# Changing a nanobody at its interface with a long-chain-fatty-acid–CoA ligase

The starting design is a 113-residue nanobody that sits against helices and neighbouring loops of a long-chain-fatty-acid–CoA ligase from a Desulfobacterales bacterium, possibly just one domain of it. All structures and outcomes here come from a prediction model, and real binding may differ.

Target: MKNKKKRLTNTVINKKEARHLRALGHHLSPLAMLGREGAADSVLAAINDVLRKRELIKIKIQNNCPLERQEAATIVSSASGSAVVQVIGHMILLYRPNPDLPAEQRIRF

Starting nanobody: QVQLQESGGGLVQPGGSLRLSCAASGTGLFSYVVGWYRQAPGKERELVASILKNGITVYAESVEGRFTISRDNVKNTLYLQMNSLKPEDTAMYYCRDKIEDSWGQGTQVTVSS

Here is the predicted structure of the unmutated complex.
């Protein structure tokens, strides 16, 4: 059997799901940072690694990041196949469901 | 430092097409994030499109579906294919390396009947 990389697809969420995810994400600390190099492959790989372990994560856009906030959100969501739940201040809240996680670690709606 | 030179601007009728090119030279290569900006008379410079080295693209809403950004990492060249041009696209177009914060001198695009 041939091993393939997990295919990245955009996650789609509805309005009710977005409200739920925003409430869950309100107090999260950022787990990844976008810095001077913006969204280099290394930081995109780190975001993917964190999303494998947690379905909802927060990313911080550092002051030296050359990307505009909405530009950064588009790039990281596209690269990770995640949904952008919220962009507020210098923070991006991302959601990507992972069916391979134990049920108690999965976000329920 | 990377030095940037745009080309391909000109006068074109509405509905027409142009392809802009930006060559990077000097001691540097295009960085991971590069893009096109434009500045119309009396307006602030605005992002048109960005492309990452890995091929991810971002477009301004006003140009999505009409413009295509691309990069050739071997030739170290950035392109902007502009189709279905409108008078509102009239502007000076600038190439930018967003990490080095380097700008070209600009190339004028004028869309007029």

Numbering runs sequentially along each chain, not by an antibody scheme. In CDR1, Tyr32 rests against the target's Ala40 and hydrogen-bonds to its Asp41 backbone, while Val33 meets the target's Leu67. In CDR2, Leu52, Ile56 and Val58 gather around the target's helical Ile75, and Asn54 hydrogen-bonds to its Asp41. The target's Glu71 touches framework Leu47, accepts a hydrogen bond from Ser50 and forms a salt bridge with CDR3's Lys98. Next door, the binder's Ile99 lies against the target's Pro66.

Each design is compared with the reference, the best design so far.

## Ile56Met

Ile56Met in CDR2 leaves predicted binding about the same, so the reference stays. Isoleucine contacts the target's Ile75; methionine keeps that contact and reaches Ala79 as the nanobody moves somewhat. A flexible nonpolar side chain seems acceptable here without adding anything.

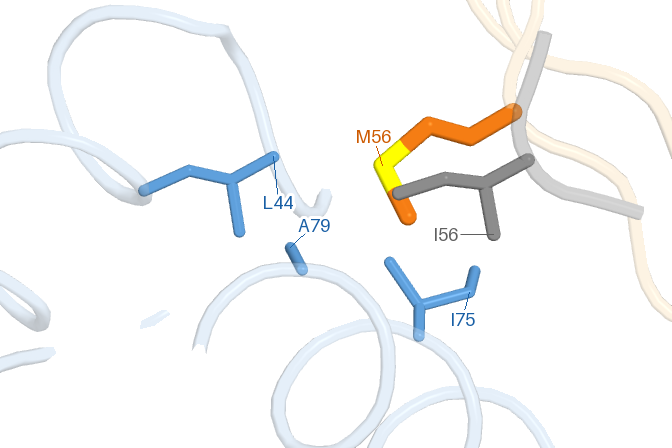
Ile56Met by the target's Leu44, Ile75 and Ala79, with the old side chain gray, the new one orange and target residues blue. Dashes in these pictures mark polar contacts in a single prediction; the text follows the consensus of the predictions, so the two can differ.

## Leu52Asp

Leu52Asp in CDR2 is predicted to impair binding and is dropped. Leucine lies against the target's Ala39 and Ile75, whereas with aspartate the nanobody cannot be placed reliably. A polar group probably pays to shed water beside these nonpolar residues and gets little back.

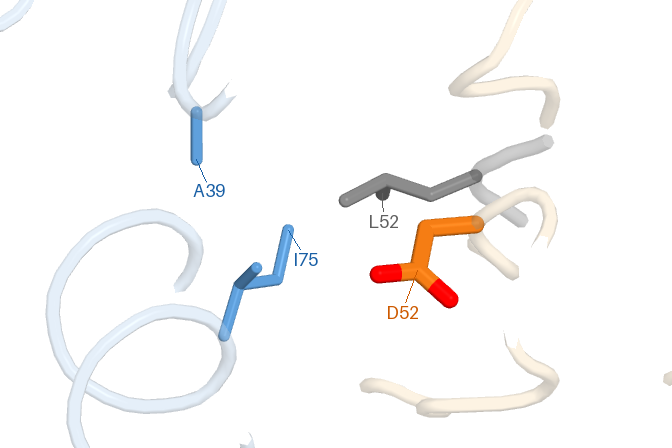
Leu52Asp with the target's Ala39 and Ile75.

## Val33Leu

With Val33Leu in CDR1, computed binding goes up, and this design becomes the reference. Both side chains contact the target's Leu67, but the binder's neighbouring Tyr32 now hydrogen-bonds to the backbone of the target's Glu37, Ala39 and Ala40. The longer leucine may seat CDR1 better against the target's loops.

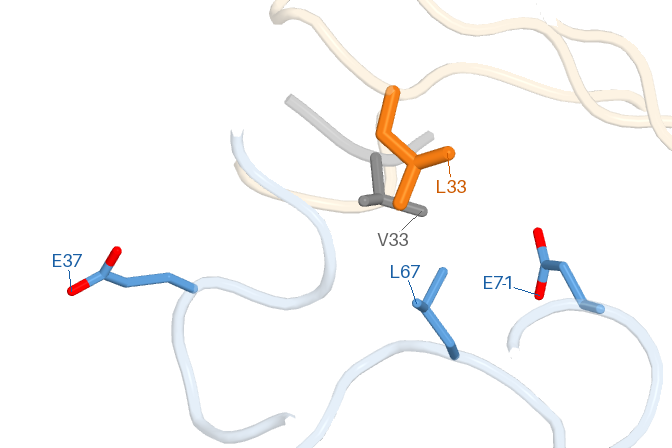
Val33Leu with the target's Glu37, Leu67 and Glu71.

## Lys98Ile

Lys98Ile in CDR3 brings a large predicted loss and is discarded. Lysine lies along the target's Pro66, hydrogen-bonds to its backbone and forms the salt bridge with Glu71. Isoleucine can make neither polar interaction, and no dependable binding arrangement emerges. This suggests that the target's Glu71 needs a positive partner.

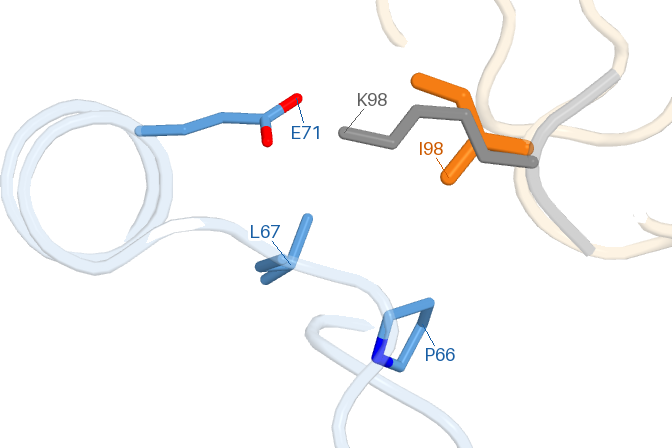
Lys98Ile, laid onto the earlier design's pose, with the target's Pro66, Leu67 and Glu71.

## Tyr32Asn

Predicted binding is stronger with Tyr32Asn in CDR1, which is carried forward. Tyrosine hydrogen-bonds to the backbone of the target's Glu37, Ala39 and Ala40 and presses against both alanines. Asparagine only grazes those alanines, while the binder's Ile99 gains contact with the target's Glu37. The contacts do not readily explain the gain, though a smaller residue may let the loops settle together.

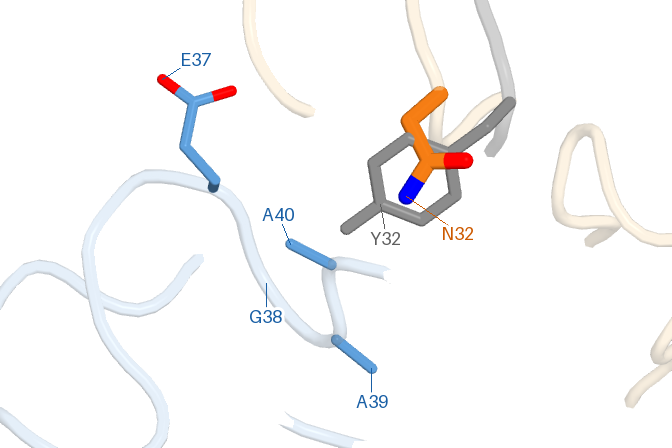
Tyr32Asn beside the target's loop from Glu37 to Ala40.

## Ile56Gln

Ile56Gln makes predicted binding weaker and is not kept. In the current reference, isoleucine covers the target's Ile75, Ser78 and Ala79. Glutamine trades this for a hydrogen bond to the Ile75 backbone, apparently a poor exchange on a largely nonpolar helix face.

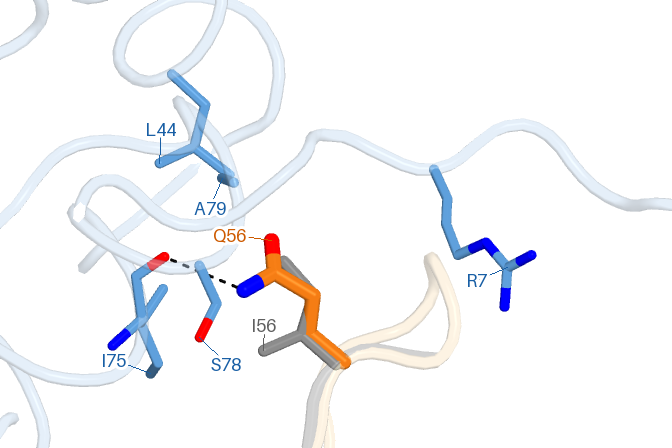
Ile56Gln with the target's Arg7, Leu44, Ile75, Ser78 and Ala79.

## Ile99Phe

Computed binding goes down sharply with Ile99Phe in CDR3, so isoleucine stays. It touches the target's Glu37, and phenylalanine extends that contact to Gly38 and Pro66. The added contacts do not account for the loss; perhaps the rigid ring fits awkwardly between the target's loops.

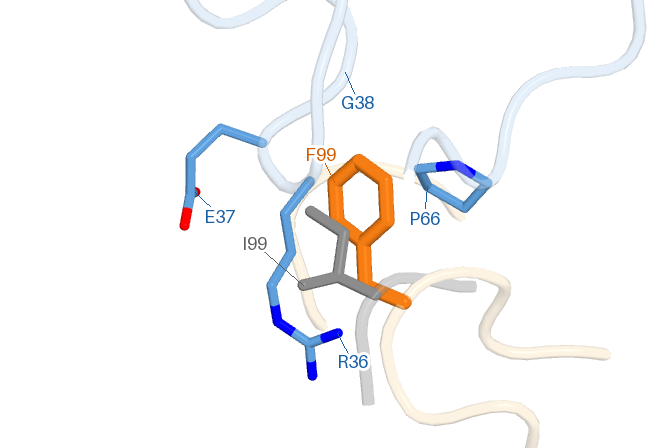
Ile99Phe with the target's Arg36, Glu37, Gly38 and Pro66.

## Ile56Trp

Ile56Trp is predicted to impair binding greatly and is set aside. Tryptophan retains isoleucine's contacts with the target's Ile75, Ser78 and Ala79 and adds Asn3, Lys5 and Leu44. The nanobody repositions, with its Asn32, Leu52 and Asn54 gaining contacts too. The bulky ring may force a less favourable seating: touching more of the target need not mean fitting it better.

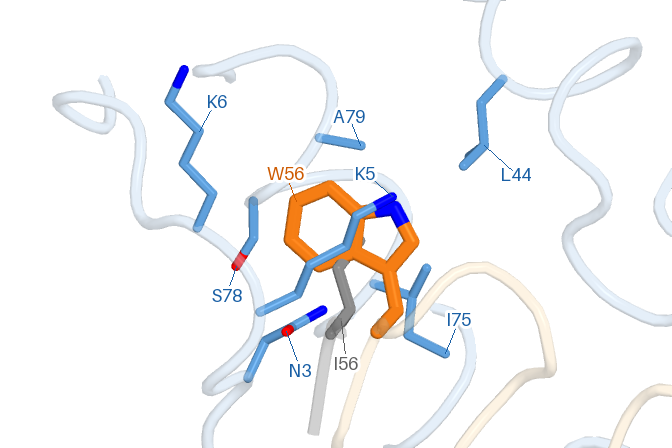
Ile56Trp with the target's Asn3, Lys5, Leu44, Ile75, Ser78 and Ala79.

## Thr57Glu

Thr57Glu in CDR2 makes no appreciable difference to predicted binding, and the reference is unchanged. Threonine brushes the target's Thr74, and glutamate instead brushes its Lys2, without a salt bridge. The position seems too peripheral for this charge to matter.

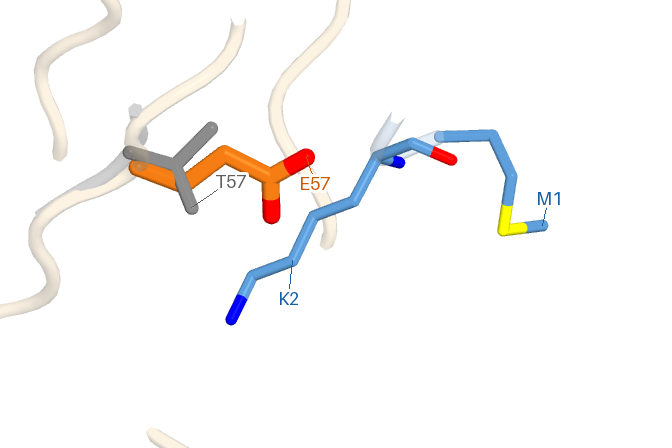
Thr57Glu near the target's Met1 and Lys2.

## Leu52Asp and Asn54Ser

Together, Leu52Asp and Asn54Ser in CDR2 make predicted binding much weaker, and neither is kept. In the reference, leucine meets the target's Ile75, and asparagine lightly touches its Asp41 and Leu44. The changed nanobody finds no convincing placement. Aspartate is a likely contributor, given its earlier result alone, but serine's share is unknown.

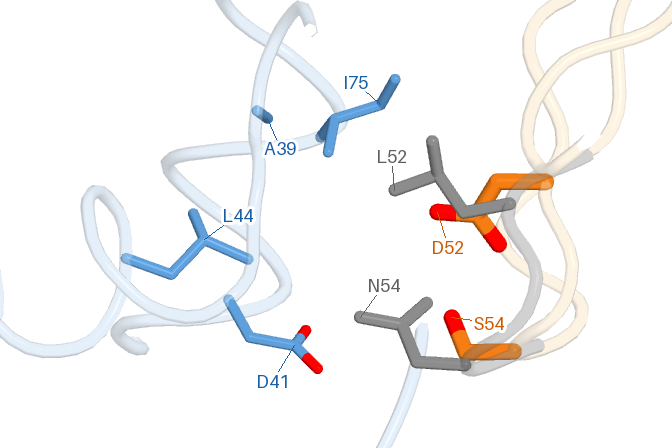
Leu52Asp and Asn54Ser with the target's Ala39, Asp41, Leu44 and Ile75.

## Thr57Asp and Lys98Asn

Thr57Asp in CDR2 with Lys98Asn in CDR3 gives a large predicted loss, leaving the reference in place. Threonine has only a faint contact with the target's Thr74, whereas lysine has Pro66 and the Glu71 salt bridge. After the changes, the complex cannot be modelled with confidence. Losing the positive charge is the likelier cause, although the pair does not isolate it.

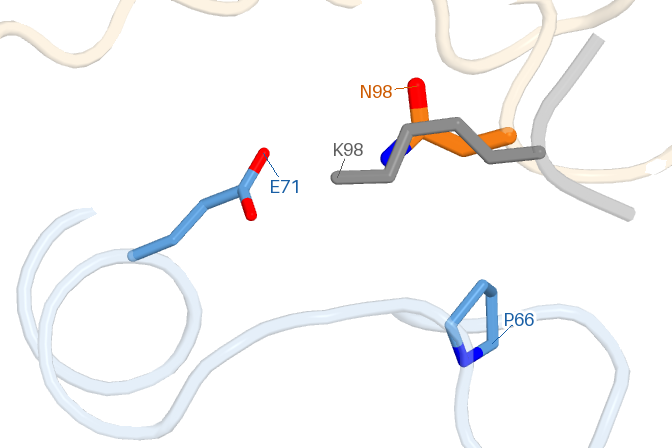
Lys98Asn with the target's Pro66 and Glu71.

## Asn54Arg and Ile56Gln

Combining Asn54Arg and Ile56Gln in CDR2 sends computed binding far down, and both are dropped. Like asparagine, arginine only skims the target's Asp41 and Leu44, now also Ala79, and it forms no salt bridge. Glutamine touches the target's Ile75 and hydrogen-bonds to its backbone, but gives up isoleucine's contacts with Ser78 and Ala79. Arginine evidently does not rescue the glutamine and may add a cost.

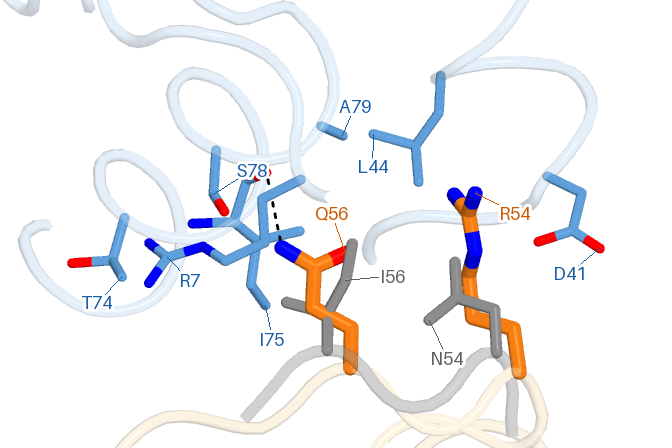
Asn54Arg and Ile56Gln with the target's Asp41, Leu44, Ile75, Ser78 and Ala79.

## Lys98Arg and Ile99Leu

Predicted binding is far weaker with Lys98Arg and Ile99Leu in CDR3, so neither goes forward. Arginine preserves the salt bridge to the target's Glu71 and hydrogen-bonds to the backbone of Pro66, the residue lysine lies against. Leucine, like isoleucine, touches the target's Glu37, while the binder's Leu47 loses the target's Glu68. Either change could be responsible, but keeping charge and nonpolar character is not enough, which suggests that shape matters here.

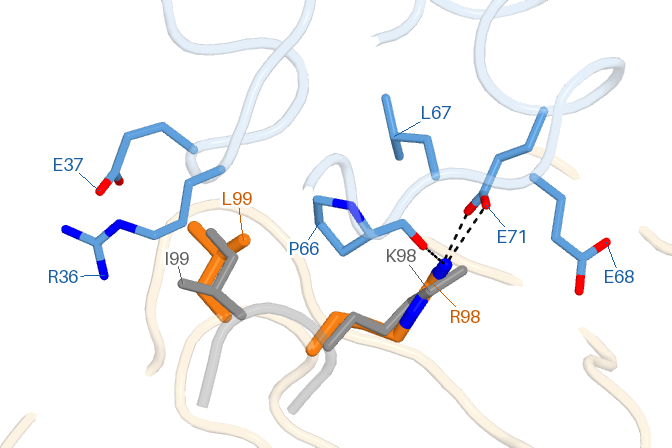
Lys98Arg and Ile99Leu with the target's Glu37, Pro66, Glu68 and Glu71.

## Leu33Thr and Gly55Glu

Leu33Thr in CDR1 and Gly55Glu in CDR2 are predicted to impair binding severely and are discarded. Threonine scarcely reaches the target's Leu67, which leucine contacts well, and neither residue at binder position 55 consistently meets the target. The nanobody reorients: its Tyr37 and Leu52 gain the target's Glu68 and Leu67, respectively, while its Ile56 loses Ala79 and its Ile99 loses Glu37. Poorer nonpolar contact or the loss of glycine's backbone freedom could each contribute.

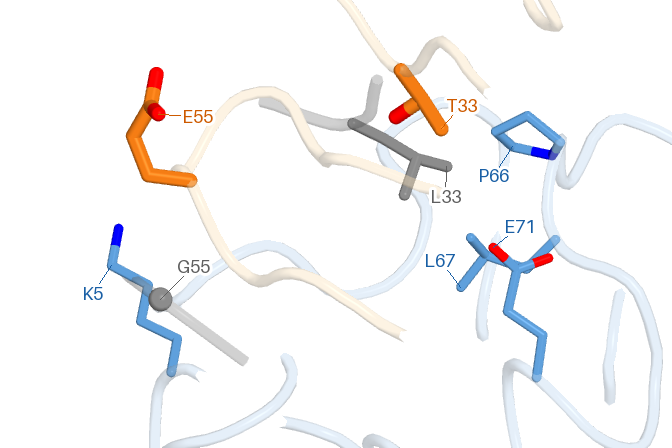
Leu33Thr and Gly55Glu with the target's Lys5, Pro66, Leu67 and Glu71.

## Leu29Ser and Val58Ala

Leu29Ser in CDR1 and Val58Ala in CDR2 yield a predicted gain, making this design the reference. Binder position 29 makes no lasting target contact before or after. Alanine keeps valine's contacts with the target's Glu71 and Thr74 but lets go of Ile75, as does the binder's Leu52. Less bulk may ease the fit against the helix, or serine may suit CDR1 better; the two effects cannot be separated.

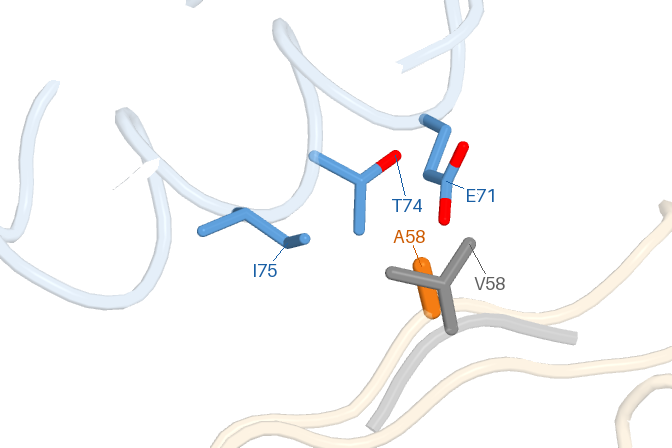
Val58Ala with the target's Glu71, Thr74 and Ile75.

## Leu33Ala and Leu52Glu

With Leu33Ala in CDR1 and Leu52Glu in CDR2, computed binding goes down steeply, and both leucines stay. The binder's Leu33 covers the target's Pro66 and Leu67, whereas alanine hardly reaches Leu67. The binder's Leu52 loosely borders the target's Ala39, Leu44 and Ile75, and glutamate lies against Ile75. Lost nonpolar contact and a charge in nonpolar surroundings may both be costly.

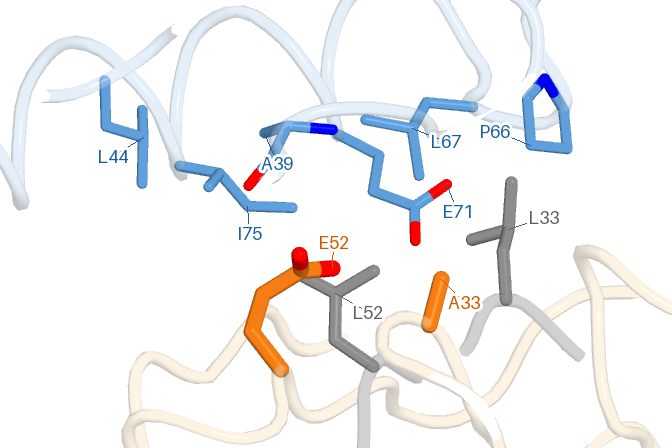
Leu33Ala and Leu52Glu with the target's Ala39, Leu44, Pro66, Leu67 and Ile75.

## Ala58Ile

Ala58Ile produces a large predicted loss and is not kept. Isoleucine adds the target's Ile75 to alanine's contacts with Glu71 and Thr74, and the binder's Leu52 regains Ile75 too. However, the binder's Asn32 loses a hydrogen bond to the target's Ala39 backbone, its Leu47 loses Glu68, and its Lys98 loses Pro66. The extra bulk may prop the nanobody away from these loop contacts.

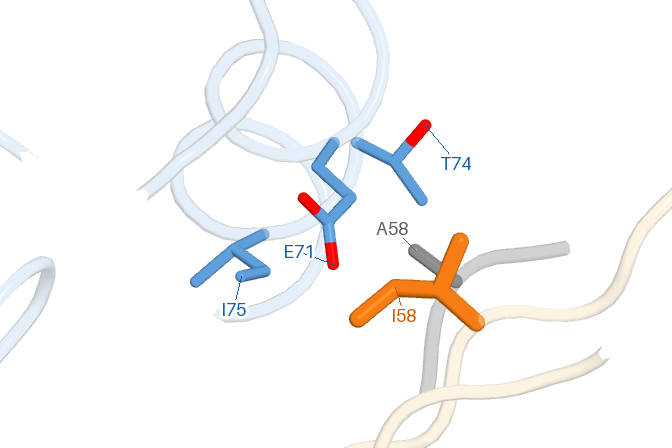
Ala58Ile with the target's Glu71, Thr74 and Ile75.

## Leu52Asn

Leu52Asn leaves predicted binding much weaker, so the reference stands. Of leucine's light contacts with the target's Ala39, Leu44 and Ile75, asparagine retains only the last. The nanobody slides, and its Lys53 gains a salt bridge with the target's Asp41, but its Asn32 loses the Ala39 hydrogen bond and its Leu33 loses Pro66. Since asparagine is neutral, the trouble at this position seems to be polarity rather than charge alone.

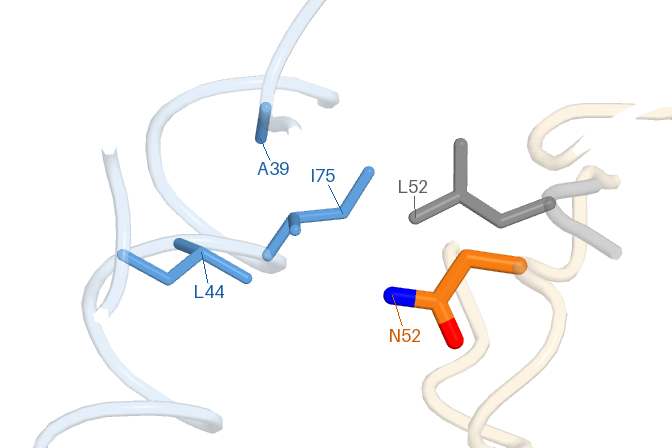
Leu52Asn with the target's Ala39, Leu44 and Ile75.

## The resulting design

The best design overall carries Leu29Ser, Tyr32Asn, Val33Leu and Val58Ala. Its predicted binding is far stronger than that of the start, and its interface is modelled with confidence.

Final nanobody: QVQLQESGGGLVQPGGSLRLSCAASGTGSFSNLVGWYRQAPGKERELVASILKNGITAYAESVEGRFTISRDNVKNTLYLQMNSLKPEDTAMYYCRDKIEDSWGQGTQVTVSS

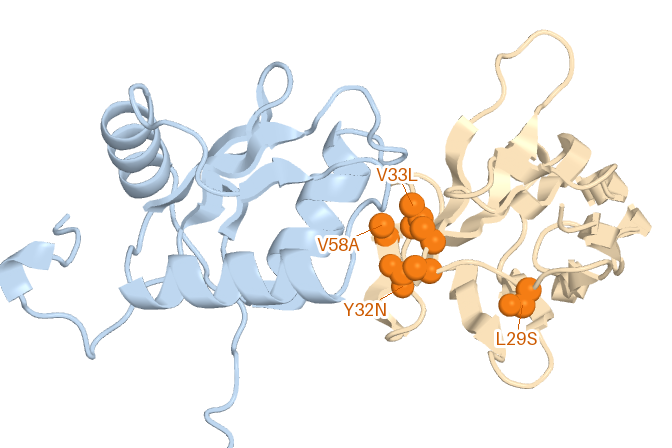
The whole final complex, with the target pale blue, the binder pale orange and side chains that differ from the start as orange spheres.

## What this target wants from a binder

The predictions favour an interface centred on the target's Glu71, with the binder's Lys98 supplying a salt bridge, Ser50 a hydrogen bond and Leu47 a nonpolar contact. Of these, only Lys98 is varied, and every design replacing it has weaker predicted binding.

Against the target's loops, they favour leucine at binder position 33 for Pro66 and Leu67, asparagine at 32 for the Ala39 backbone, and isoleucine at 99 beside Glu37. Along the target's helix from Glu71 to Ala79, they favour modest nonpolar side chains on the binder: leucine at 52, isoleucine or methionine at 56, and alanine at 58, whose gain comes jointly with Ser29.

They argue against polar residues at binder positions 52 and 56, and against the bulk of Trp56, Ile58 or Phe99, each of which adds local contacts yet weakens predicted binding.